# Reading a minibinder's interface with a zinc-dependent metalloprotease

The starting design is a 91-residue, three-helix minibinder that rests mainly its first and third helices against a zinc-dependent metalloprotease from Streptomyces griseiscabiei.

Target sequence, possibly a single domain of the enzyme: MPGIRRLGGPSRAAYEQGTLLITHAVATGGTDLVNRVWKDTVFLPTDDESADPEAWVHRLERGYAGT

Starting design: MSASDKAELIKRMVAFAPGLIALAEVFFDSNPDDGEAKKSAERVRKKIEKKLAKVDENAEDFSDEEIENFFKPLRKLFELIALLEEEAKKQ

The two are predicted to dock like this:
């Protein structure tokens, strides 16, 4: 049986955590803030930032200056 | 891009994708019209879910093509979410 998402898909917690992360970024700086990810993949969230949306958004806001 | 850099990129994209999918579902469920952007978002979401079910994020040798085939649908899905969000604001 082709196991559609049942065996290899993300957990419910991953969906909930990711929604919070992206929603926080959009609420802070709109879709333009999140779009930095597509311009340079360094802006994709780290594992630590996935659990800390404010940290990720702060890094997105600083851009390269927050190196 | 080194093999280590490619593996890290895949891991981050795998971690980022569920949030995009869930957000698309929120806008998909809250939009009263069944427009073309919504249909496109649904198709892209399903493609991403299929890729998530098959990806081995611990693989050592992702090709540039494999990375691009993962990256492009993620970017597209967010573009469609932004369109759905803008449509919702007009109502």
């Amino acid at each position: 049986m082709p196991g559609i998402r049942r065996l290899g898909g993300p957990s419910r917690a991953a969906y909930e955590q990711g929604t919070l992360l992206i929603t926080h970024a959009v609420a802070t700086g709109g879709t333009d803030l999140v779009n930095r990810v597509w311009k340079d993949t360094v802006f994709l969230p780290t594992d630590d930032e996935s659990a800390d949306p404010e940290a990720w958004v702060h890094r997105l806001e600083r851009g390269y200056a927050g190196t | 891009m080194s093999a280590s850099d490619k593996a890290e990129l895949i891991k981050r994209m795998v971690a980022f994708a569920p949030g995009l999918i869930a957000l698309a579902e929120v806008f998909f469920d809250s939009n009263p019209d069944d427009g073309e952007a919504k249909k496109s978002a649904e198709r892209v979401r399903k493609k991403i879910e299929k890729k998530l079910a098959k990806v081995d994020e611990n693989a050592e040798d992702f090709s540039d093509e494999e990375i691009e085939n993962f990256f492009k649908p993620l970017r597209k899905l967010f573009e469609l979410i932004a369109l759905l969000e803008e449509e919702a604001k007009k109502q």

On binder helix 1, F16 sits among target I22, W38, L44, P45 and W56, while binder R12 reaches the target backbone. Helix 3 gathers F71, L74, R75 and F78 around target W38, and helix 2 sets L52 against target P10.

However plausible they look, all structures and binding effects here are computed, not measured. Each trial makes one or two swaps in the best binder so far, called the template.

## Helices 1 and 3 and their neighbours

If L to F at position 77 is the only difference from the template, does binding stay the same?

Prediction: No, it falls sharply. L77, on helix 3, has no lasting target contact, yet the variant cannot be placed reliably. The contacts do not explain this, though a bulkier ring might disturb the binder's own packing.

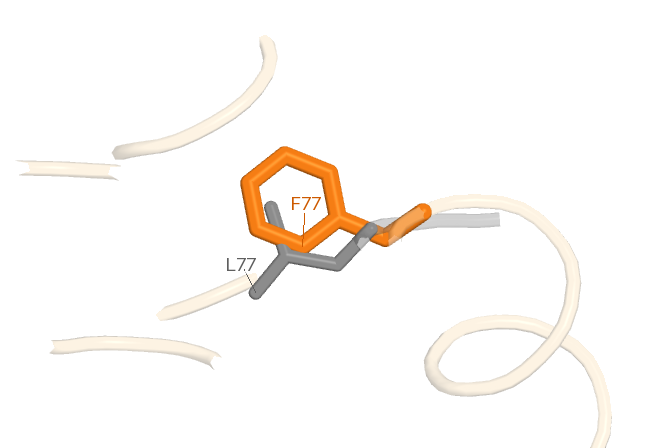
L to F at position 77, with the old side chain gray and the new orange; target residues, blue in other close-ups, are too distant to appear. Each close-up shows one of several predicted models, with close polar atoms joined by dashes; the discussion ignores those that don't recur across predictions.

Suppose we introduce R to A at position 12: what happens to binding?

Prediction: It drops steeply. Binder R12 hydrogen-bonds to the backbone of target V42 and L44 and leans on L44, despite the like charge of target R59 nearby. Alanine's side chain cannot donate those bonds, which may be why no convincing complex emerges.

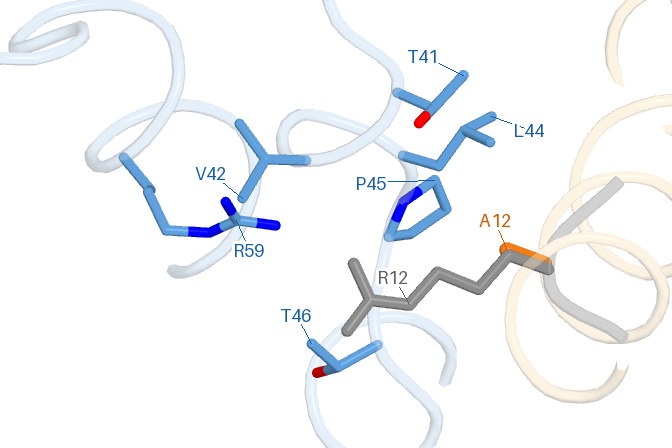
R to A at position 12, beside target V42, L44 and R59.

Where does G to Q at position 19 land relative to the template?

Prediction: Far below it. G19 only grazes target Y15, G18, T19 and I22, and with glutamine the binder finds no settled position. Lacking a side chain, glycine probably lets helix 1 approach the target helix closely.

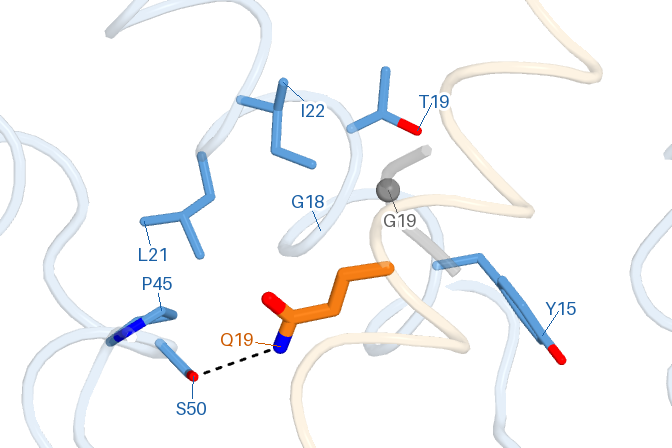
G to Q at position 19, facing target Y15, G18, T19 and I22.

Which binds more tightly, the template or the variant with F to L at position 16?

Prediction: The template, by a wide margin. F16 occupies the hydrophobic patch of target I22, W38, L44, P45 and W56, whereas leucine leaves the binding arrangement uncertain. The patch seems to need the ring's size and flat shape as well as its greasiness.

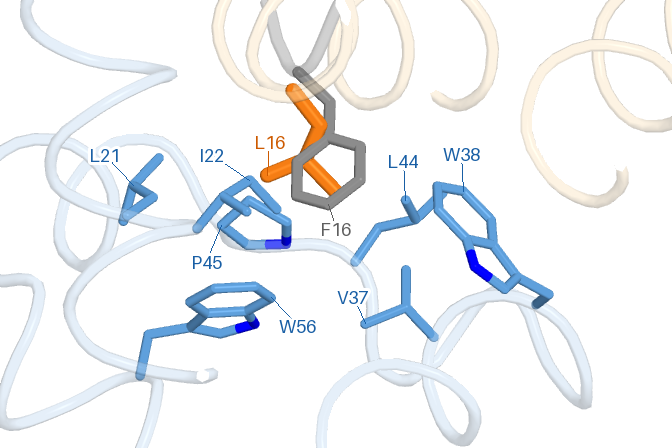
F to L at position 16, among target I22, W38, L44, P45 and W56.

Would L to M at position 23, with A to V at position 53, strengthen the grip?

Prediction: No, it weakens it. M23 meets target I22 as leucine does, V53 on helix 2 presses on target G8 where alanine only brushes it, and binder R12 gains target P45. Added contact need not mean a better fit, and neither swap can be blamed alone.

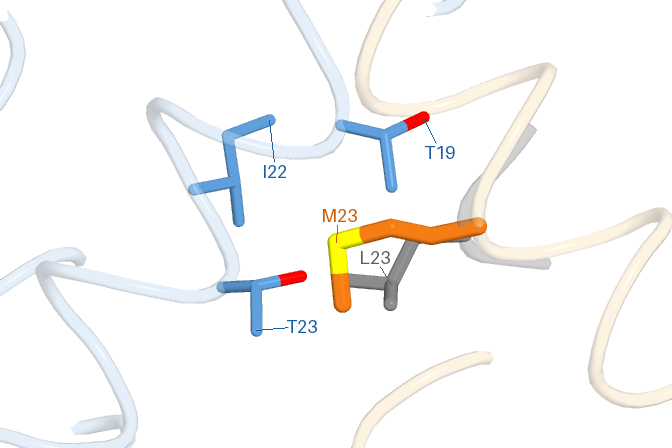
L to M at position 23, near target T19, I22 and T23.

## Around target W38 and the L44 loop

Does L to M at position 74 leave binding unchanged?

Prediction: No, binding goes up, and M74 joins the template. Both side chains lie against target W38. Unbranched, flexible methionine may fit the indole better, helped by its polarizable sulfur.

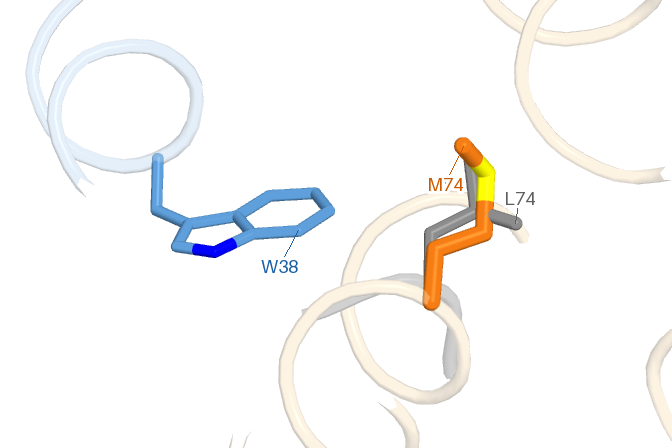
L to M at position 74, against target W38.

If R to W at position 12 is the only change, does binding hold steady?

Prediction: No, it decreases greatly. Arginine's hydrogen bonds to target V42 and L44, and its packing against L44 and P45, give way to an unresolved placement. Since both alanine and tryptophan fare badly, arginine's reach and hydrogen-bonding geometry probably matter more than bulk.

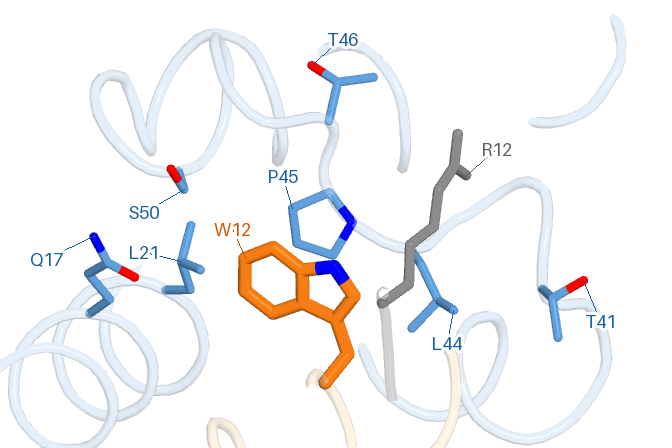
R to W at position 12, near target L44, P45 and T46.

What happens to binding with K to M at position 11 and F to M at position 78?

Prediction: It falls a long way. In the template, K11 forms a salt bridge with target D47, and F78 spans target V26, T31, V34, N35 and W38. The variant has no dependable fit, and losing the charge, the ring or both could be responsible.

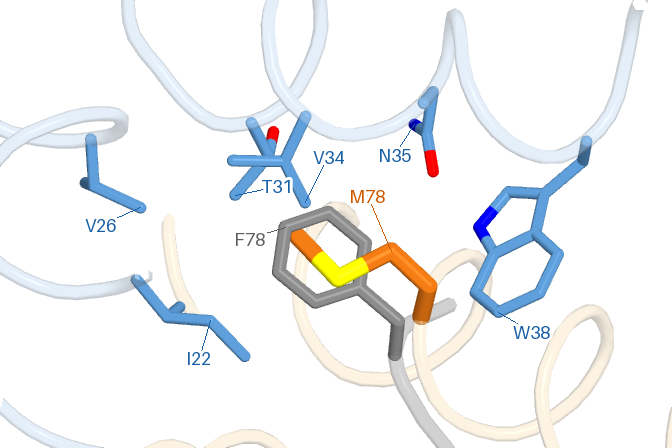
F to M at position 78, among target V26, T31, V34, N35 and W38.

## Along helix 1 and around target Y15

Where does I to L at position 21, paired with L to I at position 52, stand against the template?

Prediction: Below it. Binder I21 rests on target Y15 and binder L52 on target P10, and both contacts fade to a graze. The swaps keep size but alter branching, so shape appears to matter at one position or both.

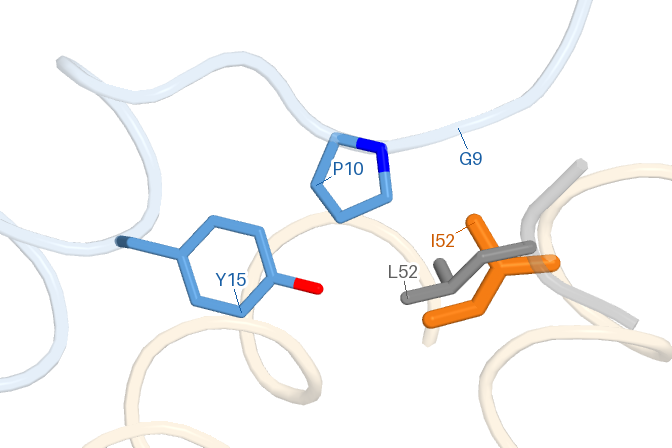
L to I at position 52, near target G9, P10 and Y15.

Compare F to L at position 27 with the template: which holds the target more tightly?

Prediction: The variant does, so L27 is carried forward. Neither residue keeps a contact with the target, so the contacts offer no explanation. An effect on the binder's internal packing is possible.

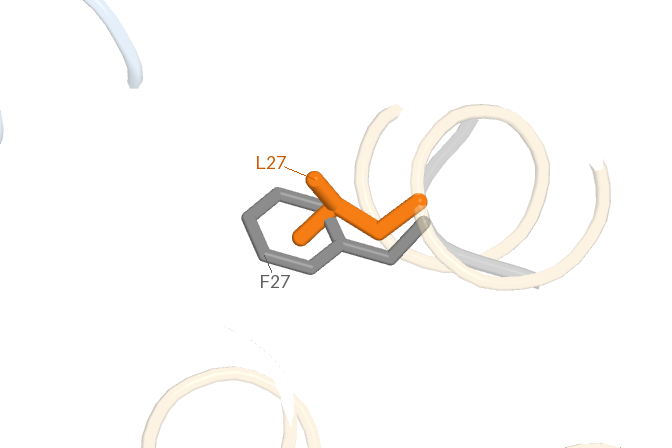
F to L at position 27, with no target residue near enough to draw.

Would A to I at position 15, together with P to K at position 18, tighten the hold?

Prediction: Yes, and both swaps enter the template. Unlike alanine, I15 reaches target P45, T46 and D47. K18 keeps proline's contact with target Y15 but gives up P10 and A14. Elsewhere, binder F16 gains target V34 and V37 and binder R12 gains P45, while binder L20, L52 and A82 lose their packing against target W38, P10 and T31, respectively. Better coverage of the loop, removal of a helix-straining proline, or both may explain the gain.

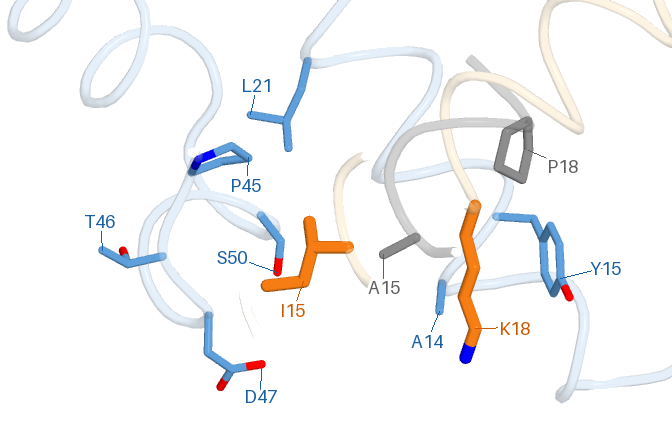
A to I at position 15 and P to K at position 18, near target Y15, P45, T46 and D47.

## The flanks of the hydrophobic patch

Do A to I at position 22 and A to E at position 82 leave binding unchanged?

Prediction: Yes, roughly, and the template stays. Binder I22 keeps target Y15 and adds T19. E82 packs against target T31, which alanine only skims, and hydrogen-bonds to it and to N35. Binder I15 and L52 also gain target S50 and Y15, respectively. However, binder L23 loses its backbone hydrogen bond to target T19 and its packing against target T19 and I22, so gains and losses may cancel.

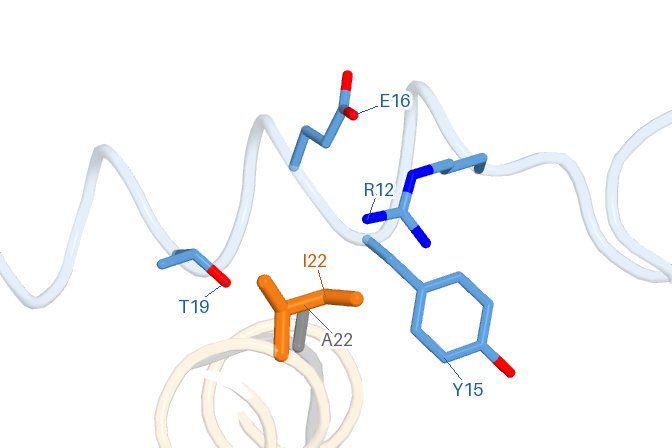
A to I at position 22, beside target Y15 and T19.

If only R to E at position 75 changes, does binding remain the same?

Prediction: Yes, about the same, and R75 is retained. Either residue lies against target W38. Tolerance of the reversed charge suggests that the contact relies on the side chain's carbon stem.

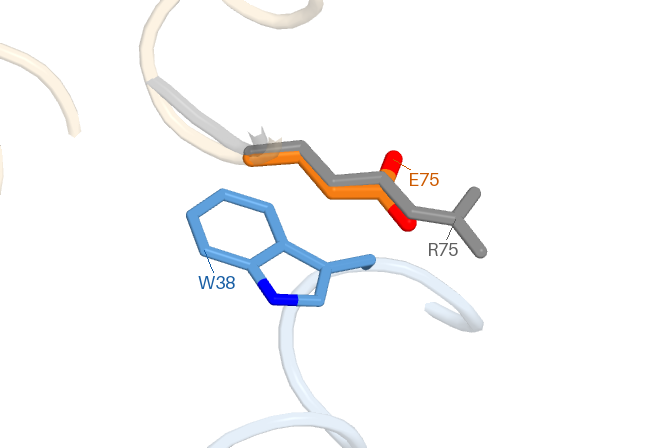
R to E at position 75, against target W38.

Suppose we make L to S at position 52: how does binding respond?

Prediction: It decreases. L52 now only brushes target Y15, and serine makes no persistent contact. So faint a contact hardly explains the loss; a small polar residue may also support the helical bundle less well.

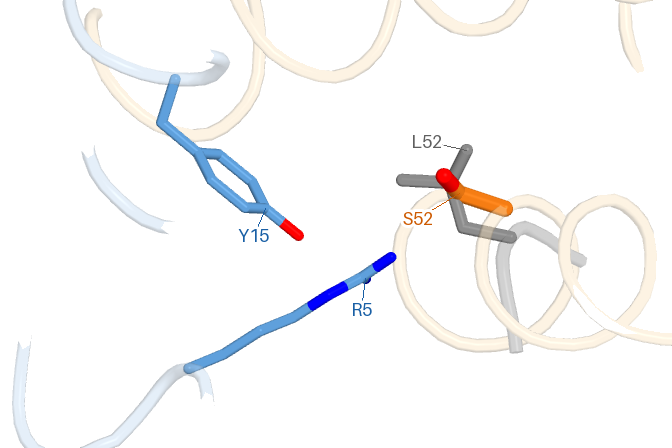
L to S at position 52, near target R5 and Y15.

Where does R to E at position 75, combined with A to L at position 88, land?

Prediction: About level with the template, and neither swap is kept. E75 again preserves arginine's contact with target W38, while position 88 has no regular target partner with either side chain.

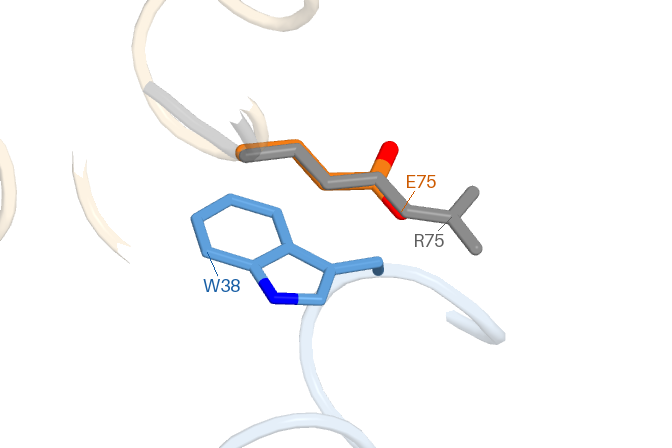
R to E at position 75, shown with target W38.

Which binds more tightly, the template or a variant with L to W at position 9 and L to Y at position 20?

Prediction: The template, by far. Binder L9 rests on target T41 and binder L20 on target I22, and with both enlarged no trustworthy arrangement appears. Crowding is plausible, though either swap could cause it.

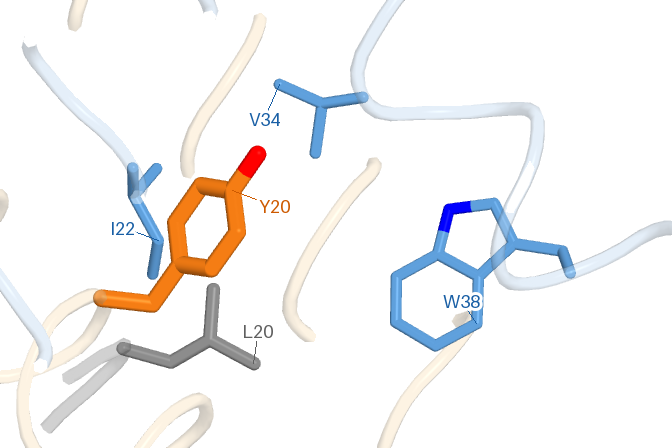
L to Y at position 20, overlaid on the template's pose near target I22, V34 and W38.

## The whole interface

The best design carries L to M at position 74, F to L at position 27, A to I at position 15 and P to K at position 18. Its interface is confidently modelled, and its predicted binding is far better than the starting design's.

Final design: MSASDKAELIKRMVIFAKGLIALAEVLFDSNPDDGEAKKSAERVRKKIEKKLAKVDENAEDFSDEEIENFFKPMRKLFELIALLEEEAKKQ

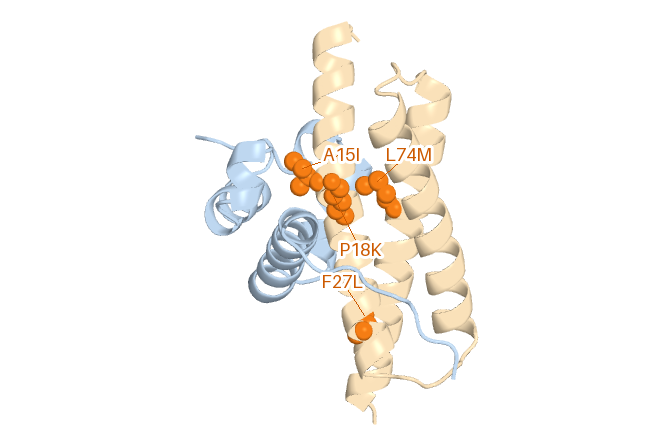
The final complex, with the target pale blue, the binder pale orange and side chains that differ from the start as orange spheres.

What does this target want from a binder? The predictions favor a nonpolar face over target I22 and W38, built from binder F16, F71 and F78 and a flexible M74. Along target V42 to D47, they favor arginine at binder position 12 for backbone hydrogen bonds and isoleucine at 15 for packing, the latter tested only alongside K18.

Against the target helix bearing Y15 and T19, they favor glycine at binder position 19, with I21 and L23 packing nearby. Binder G19 and L23 make backbone hydrogen bonds to target T19, and binder E25 forms a salt bridge with target R12. Away from the main contacts, leucine is preferred over the alternatives tried at binder positions 27, 52 and 77, while position 75 accepts either charge.

The predictions argue against replacing binder R12, shrinking F16, adding bulk at G19, enlarging L9 and L20 together, or giving up K11 and F78 together.